# Redesigning a nanobody against a Bacteroidota phospholipid-binding protein

The nanobody covers a mixed surface on its target, a pbp family phospholipid-binding protein from Bacteroidota: a largely hydrophobic loop, a helix bearing both charged and nonpolar side chains, and a tyrosine on a nearby strand.

Target: MKLISSVFKNGETIPKKYTCEGPNISPPLQFIDIPSKTYSLVLTVVDADTLGETPWVHWLVFNIPGTSNGFEEGAVSPGSIEGLCNGNTFGYEGPCPPENKHRYVFKLYALDIVLPLAPESNKETVLKLSKGHVIEEAELVGIYQKEKLIKEKVK

Starting nanobody: QVQLVESGGGLVQPGGSLRLSCAASGFVDDIVIMGWYRQAPGKQRELVARFIAGEIKDYADSVKGRFTISGDNAKNTVYLQMNSLKPEDTAVYYCNAVKILRGPGPGFEEYWGQGTQVTVSS

Co-folded model of the target and the binder:
């Protein structure tokens, strides 16, 4: 199984369009070679370089249909649930690192179950209930540094 | 099939305490959520407390700090300790369990107990 985007490659900069310095919409994603026994998927997006003890959750999508082949820009597959993120919001919150370059880890989990969880569920709850039901995982890493911070560093 | 048996309801004075128990029996493999709902006359059934994946405790705001859910996974049993009871806690309390279904056709099933009456009155 692979997780890719048409707008950035693994380890590349996430375009401004998908960040707090642009329209701040979700990037398009493609899910490739999903295992045949997949009943649902989970997507998480976290800031791996958050200064706190735990990564900041920017996007949580669960009960993605096992028949989904990806997300269009600014959308999720019909039937998907967008769960609670660390900003106390639902849906995609784009990169907005306070300083330096941060890594944003997009992680896709193929599950052999559908989660009996309400939309207000957070990443901890979703992943805890997924434990023992993950068939396969895939990862896509984007990086971002604010343009304002880049200009300040040049000075 | 899963059977749920509740116990511990009754009449208690305001400020008193009760402990509810719910035991699951039958085909109890893959129960992932157990908890308590309540229904007062003329109102909709509402969540009181639930125990998710044997670790995560979820409470209604109206009972936080007064009620405590706990579980015994070896016995497929959950308990609700209700302290500082108020007249507004008067309701029928229902045990709920959610079982994940395996095999073709993904999903889950919910099971409900018959309910136990809790009455808080002087």
């Amino acid at each position: 199984m692979k997780l890719i985007s048409s707008v950035f490659k693994n380890g590349e900069t996430i375009p401004k369009k998908y960040t707090c310095e642009g329209p701040n919409i979700s990037p398009p994603l493609q899910f490739i070679d999903i295992p045949s026994k997949t009943y649902s998927l989970v997507l998480t997006v976290v800031d791996a370089d958050t200064l706190g003890e735990t990564p900041w959750v920017h996007w949580l999508v669960f009960n993605i249909p096992g028949t989904s082949n990806g997300f269009e820009e600014g959308a999720v597959s019909p039937g998907s649930i967008e769960g609670l993120c660390n900003g106390n919001t639902f849906g995609y919150e784009g990169p907005c690192p306070p300083e330096n370059k941060h890594r944003y880890v997009f992680k896709l989990y193929a599950l052999d179950i559908v989660l009996p969880l309400a939309p207000e569920s957070n990443k901890e709850t979703v992943l805890k209930l997924s434990k023992g039901h993950v068939i396969e995982e895939a990862e896509l890493v984007g990086i971002y540094q604010k343009e304002k911070l880049i200009k300040e560093k040049v000075k | 099939q899963v059977q749920l048996v509740e116990s511990g309801g009754g009449l208690v004075q305001p400020g008193g305490s009760l402990r509810l128990s719910c035991a699951a029996s039958g085909f109890v493999d893959d129960i992932v959520i157990m908890g308590w709902y309540r229904q007062a006359p003329g109102k909709q059934r509402e969540l009181v407390a639930r125990f998710i994946a044997g670790e995560i405790k979820d409470y209604a705001d109206s009972v936080k700090g007064r009620f405590t859910i706990s579980g015994d996974n070896a016995k497929n049993t959950v308990y609700l300790q209700m302290n500082s009871l108020k007249p507004e806690d008067t309701a029928v309390y229902y045990c709920n369990a959610v079982k994940i279904l395996r095999g073709p056709g993904p999903g889950f099933e919910e099971y409900w107990g018959q309910g136990t009456q809790v009455t808080v009155s002087s």

Nothing here is measured in a lab; all structures and effects come from computer predictions of the interface. Numbering runs sequentially along each chain, without an antibody scheme. Each candidate is compared with the working design, the best so far, which changes only when replacements are kept.

## I52W/A53H/I100T/R102K

What happens when CDR2 and CDR3 change together?

Prediction: The candidate is expected to bind far worse, and has no reliable pose. Binder I52 and A53 originally lie by the target helix, where larger rings may not fit. I100T also makes a contact with target I113 more polar, while R102K alters a residue grazing target H133.

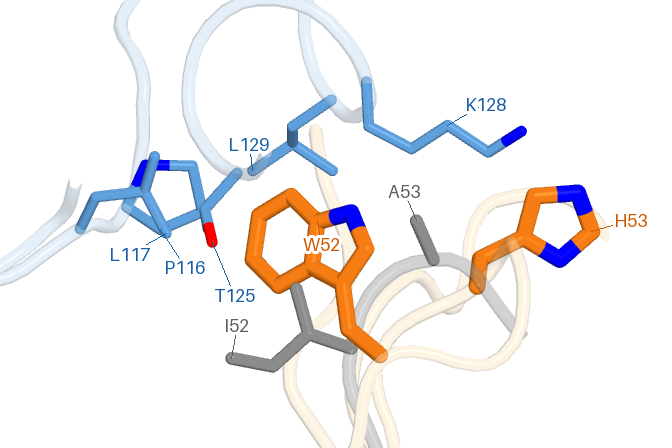
I52W/A53H laid onto the earlier pose near target T125, K128 and L129, with old side chains gray, new ones orange and target residues blue. Dashes in these pictures mark polar contacts in a single prediction; only those that persist from model to model count as bonds in the text.

## V32G/F108W/E109D

How does a smaller CDR1 residue combine with a larger CDR3 ring?

Prediction: These replacements are expected to help, and are kept. Binder F108 rests on target P116, whereas W108 spans V114, L115 and P116, plausibly covering the hydrophobic loop better. Binder G32 largely gives up target L129, which binder I100 now reaches, and binder R102 gains a salt bridge with target D112. Position 109 makes no lasting contact either way.

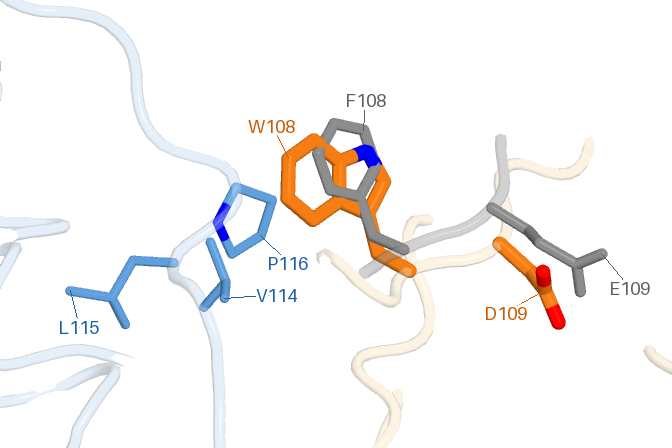
F108W/E109D beside target V114, L115 and P116.

## G32Y/L101Y/R102T/P104I

What about two tyrosines and a reworked CDR3?

Prediction: Much worse binding is predicted, with no dependable pose. Threonine cannot reproduce binder R102's salt bridge to target D112, and its hydrogen bond to target H133 is at risk. The tyrosines enlarge marginal contacts, and P104I replaces a proline resting on target Y39, so blame cannot be assigned.

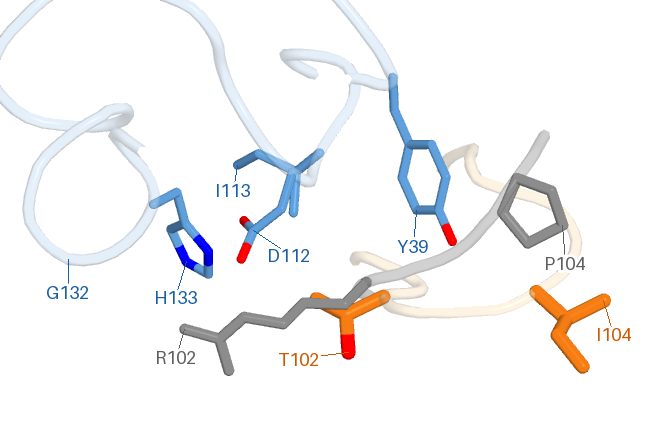
R102T/P104I near target Y39, D112 and H133.

## G32V/G103P/P106G

Does it matter where CDR3 carries its prolines?

Prediction: This set is expected to hurt. Binder V32 regains target L129, P103 settles on target Y39, and binder P104 hydrogen-bonds to that tyrosine through its backbone. However, binder I100 leaves L129 and R102 loses its salt bridge, which may outweigh those gains.

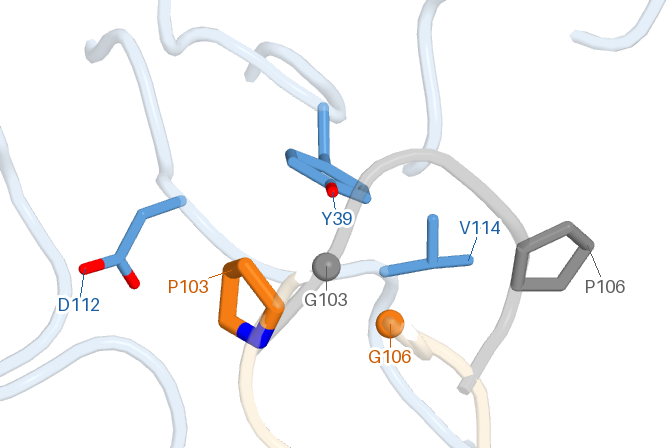
G103P/P106G near target Y39, D112 and V114.

## G32V/G103P/W108F

What if phenylalanine returns alongside G32V/G103P?

Prediction: The candidate is predicted to bind worse. Binder F108 holds only target P116, giving up V114 and L115, and binder I100 loses target P116 and L129. New contacts from binder V32 and I52 to L129 apparently do not compensate.

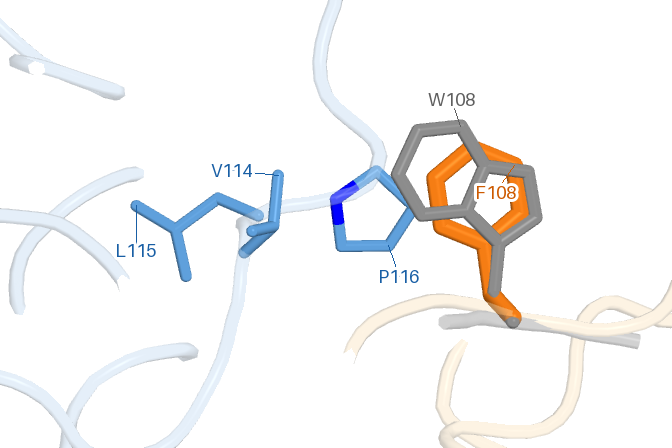
W108F beside target V114, L115 and P116.

## G32V/I100V/G103P

And if the same pair accompanies a shorter residue at 100?

Prediction: Little change in binding is expected, and the working design stays. Binder V100 drops isoleucine's contacts with target I113, P116 and L129, and R102 loses its salt bridge. The pose shifts, with binder V32 on target L129, P104 on target D112 and P106 on target Y39, perhaps offsetting the losses.

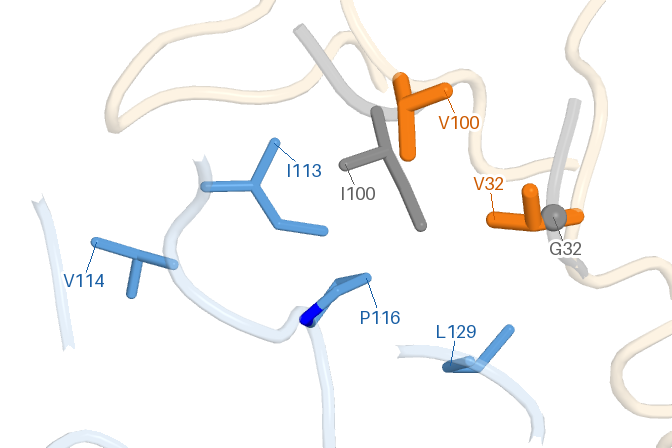
I100V/G32V near target I113, P116 and L129.

## A53W/I100V/L101S

How does a larger CDR2 residue fare with two smaller CDR3 residues?

Prediction: The combination is expected to hurt badly, leaving no trustworthy pose. Binder A53 sits against target K128 and L129, where tryptophan may be too large. I100V was tolerated in the previous combination, so suspicion falls on A53W or on L101S, which changes a faint contact with target I113.

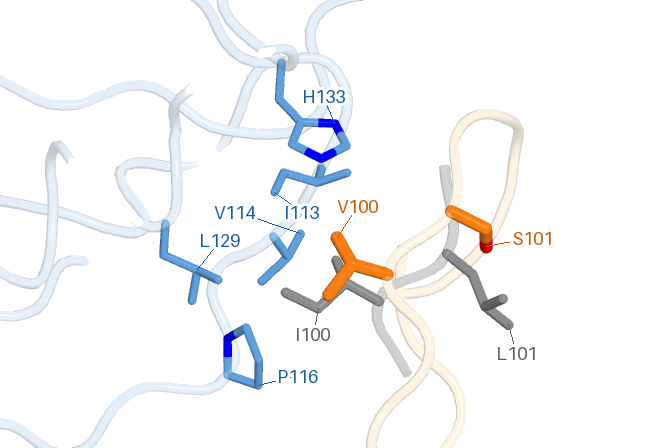
I100V/L101S near target I113, P116 and L129.

## I56Q/V98L/P106Y

Can a polar side chain serve against the helix?

Prediction: Binding is predicted to be far worse, and the pose is uncertain. Binder I56 lies across target E124, T125 and K128, whose side-chain carbons may prefer a nonpolar partner. V98L also changes a contact with target P116, while binder P106 had no steady contact to lose.

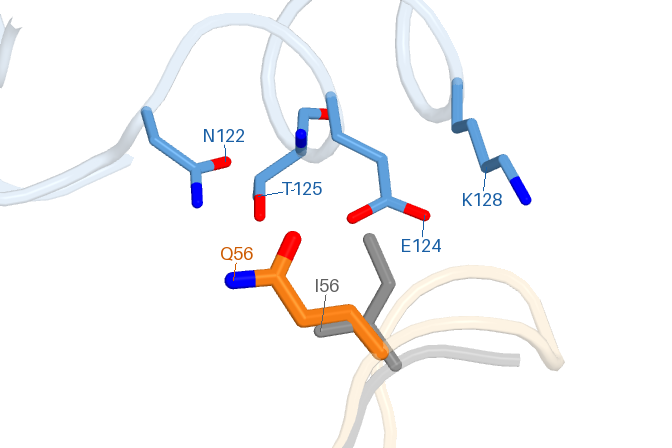
I56Q laid onto the earlier pose near target E124, T125 and K128.

## G32M/E55D/I56N

What follows from reshaping CDR2 while lengthening residue 32?

Prediction: A large drop in binding is expected, with no reliable pose. Aspartate keeps binder E55's charge but may fall short of its salt bridge partner, target K128. Asparagine makes position 56 polar, and methionine adds bulk near target L129.

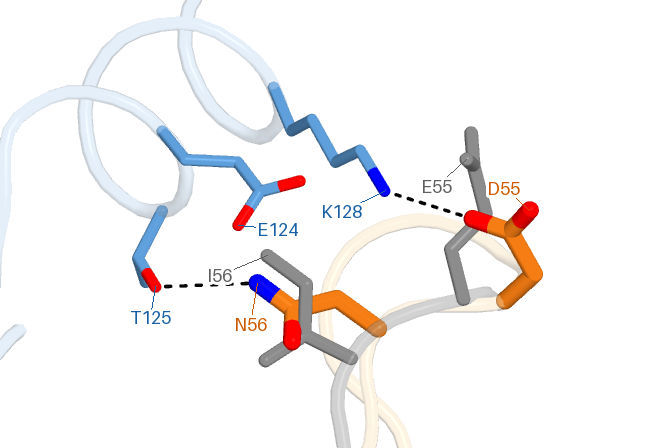
I56N/E55D beside target E124, T125 and K128.

## V28I/K57T/D58E

Do residues outside the contact area matter?

Prediction: The candidate is predicted to bind better and becomes the working design. None of the old residues steadily touches the target, and among the new ones only E58 brushes target T125. The contacts do not explain the gain.

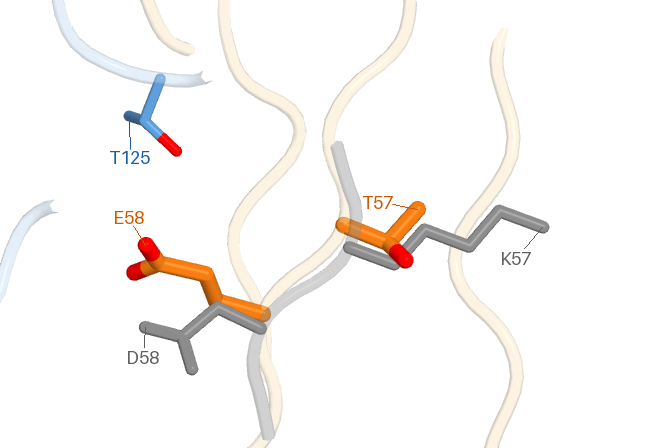
D58E/K57T near target T125.

## G32L/R102T/G103H

What happens when two glycines grow and an arginine shrinks?

Prediction: This is expected to hurt greatly, and no clear pose emerges. R102T again removes the charge paired with target D112. Binder L32 and H103 might also crowd target L129 and Y39, which the glycines only graze.

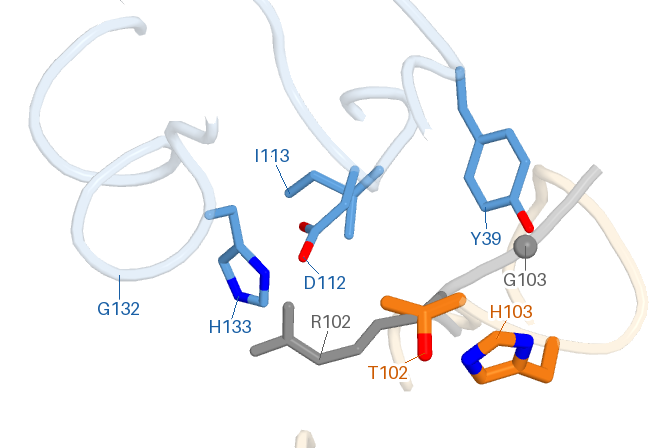
R102T/G103H near target Y39, D112 and H133.

## G32V/A53L/W108F

How does leucine at 53 combine with two starting residues?

Prediction: The candidate is predicted to bind much worse. Binder L53 still meets target K128 and L129, and V32 regains L129, but the pose shifts and binder I33, E55 and I56 each lose a helix contact. Leucine may be wedging the helix away, while binder F108 gives up target V114.

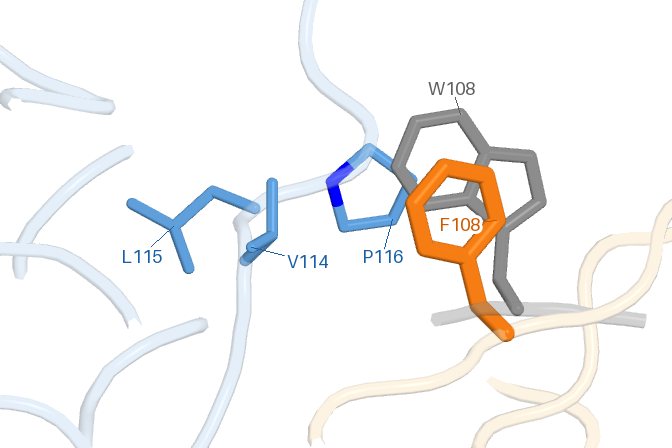
W108F beside target V114, L115 and P116.

## I33T/L101I/W108S

Can small hydroxyl side chains stand in for hydrophobic ones?

Prediction: Far worse binding is expected, with no convincing pose. Binder I33 bridges target P116 and L129, and W108 covers target V114 and P116; threonine and serine probably leave that nonpolar surface poorly covered. L101I alters only a marginal contact.

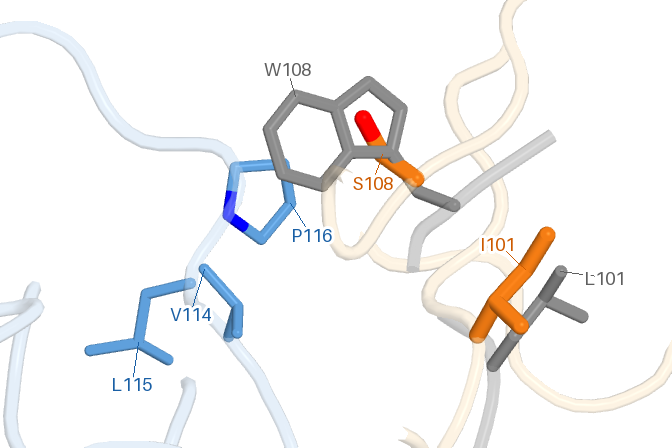
W108S/L101I near target V114, L115 and P116.

## D30Y/V98L/G103V

What do three larger side chains bring?

Prediction: They are expected to hurt. Binder Y30 gains packing on target H133, but L98 loses valine's hold on target P116, perhaps because leucine branches farther from the backbone. Binder V103, like glycine, only skims target Y39 and D112.

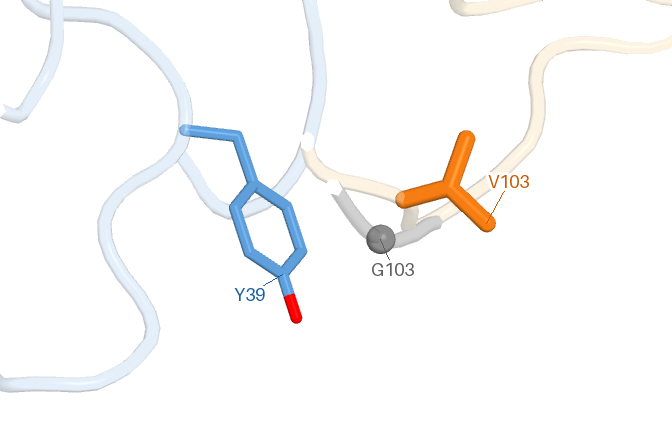
G103V near target Y39.

## I33M/I52V/V98I

Are these hydrophobic residues interchangeable?

Prediction: Together the replacements are predicted to bind far worse. Binder M33 keeps target P116 but loses L129, and binder E55 stops packing on target K128. Binder V52 keeps target T125 and adds L129, while I98 retains P116. The lost contacts may contribute, but hardly explain so large a drop.

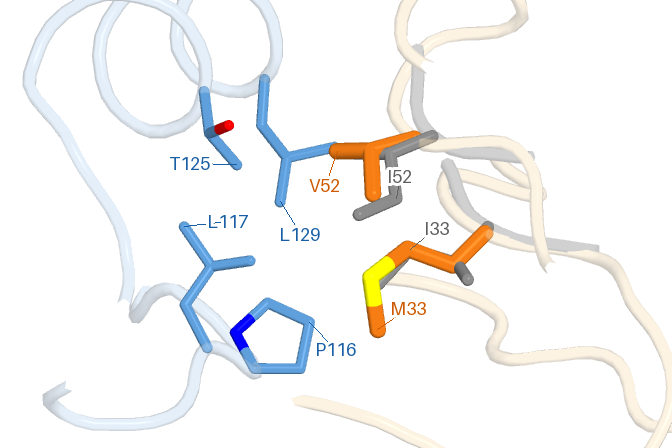
I33M/I52V near target P116, T125 and L129.

## I56R/E58Y/G103L

How does arginine fare facing the helix?

Prediction: The set is expected to hurt severely, with no dependable pose. Binder I56 rests on target E124 and K128; arginine could pair with the first but be repelled by the second. E58Y and G103L add bulk at light contacts, so the cause remains open.

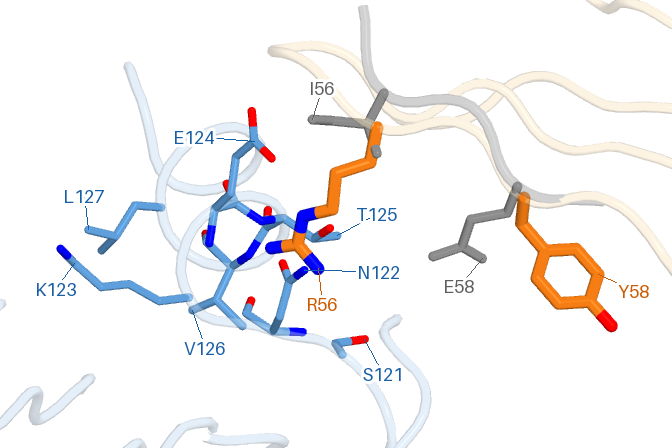
I56R/E58Y laid onto the earlier pose near target E124 and T125.

## A53L/E55D/G105Y

What if both alanine 53 and glutamate 55 of the binder change?

Prediction: Much worse binding is predicted, without a reliable pose. Both residues contact target K128, so added bulk and a shorter acid may disturb the same spot. G105Y also puts a ring where glycine brushes target V114.

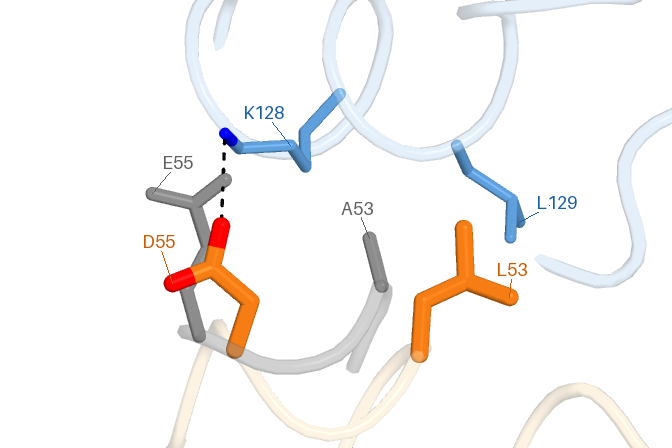
A53L/E55D beside target K128 and L129.

## V98I/G103D/P106R/G107M

What comes of adding charges and hydrophobic bulk to CDR3?

Prediction: These replacements are expected to help, and are kept. Binder M107 packs on target V114, where glycine made no steady contact, plausibly extending coverage of the loop. Binder I98 retains target P116, D103 only grazes target Y39, and R106, like proline, has no lasting partner. No single replacement can be credited.

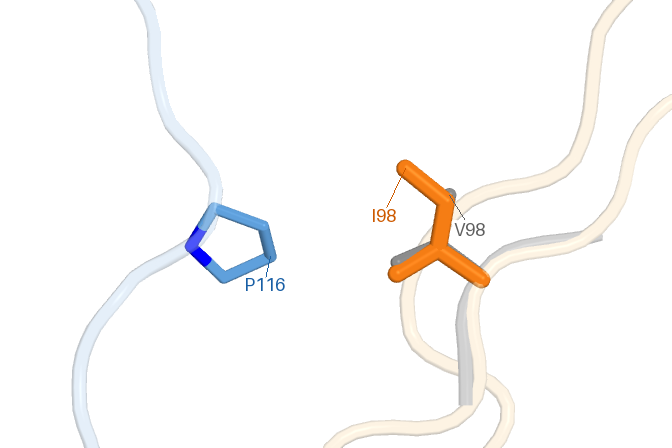
V98I beside target P116.

## The resulting design

The best design combines V32G/F108W/E109D, V28I/K57T/D58E and V98I/G103D/P106R/G107M. It is predicted to bind far better than the start, with a confidently modelled interface.

Final nanobody: QVQLVESGGGLVQPGGSLRLSCAASGFIDDIGIMGWYRQAPGKQRELVARFIAGEITEYADSVKGRFTISGDNAKNTVYLQMNSLKPEDTAVYYCNAIKILRDPGRMWDEYWGQGTQVTVSS

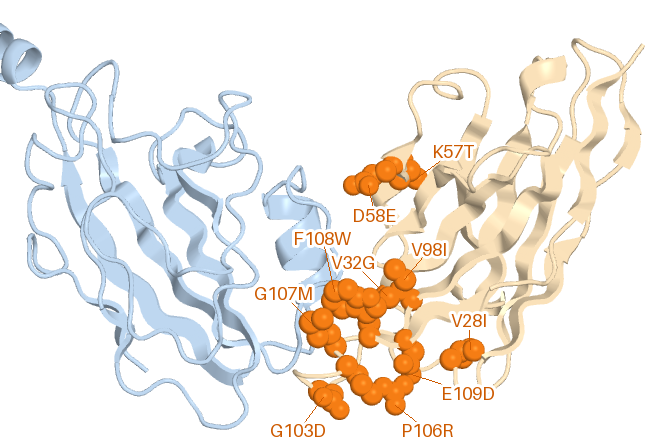
The whole final complex, with the target pale blue, the binder pale orange and side chains that differ from the start as orange spheres.

## What this target wants

The predictions favor broad nonpolar coverage of the target loop from I113 to P116: binder tryptophan at 108, methionine at 107, isoleucine or valine at 98, and isoleucines at 33 and 100 that also reach target L129. Against the target helix, they favor isoleucines at binder 52 and 56 and a small alanine at 53. Binder E55 and R102 supply salt bridges to target K128 and D112, while binder P104 rests on target Y39.

The predictions argue against bulk at binder 32 or 53, polar residues at 33 or 56, leucine at 98, a shorter acid at 55, and giving up R102 or W108. Because replacements always come in groups, each of these preferences remains an inference.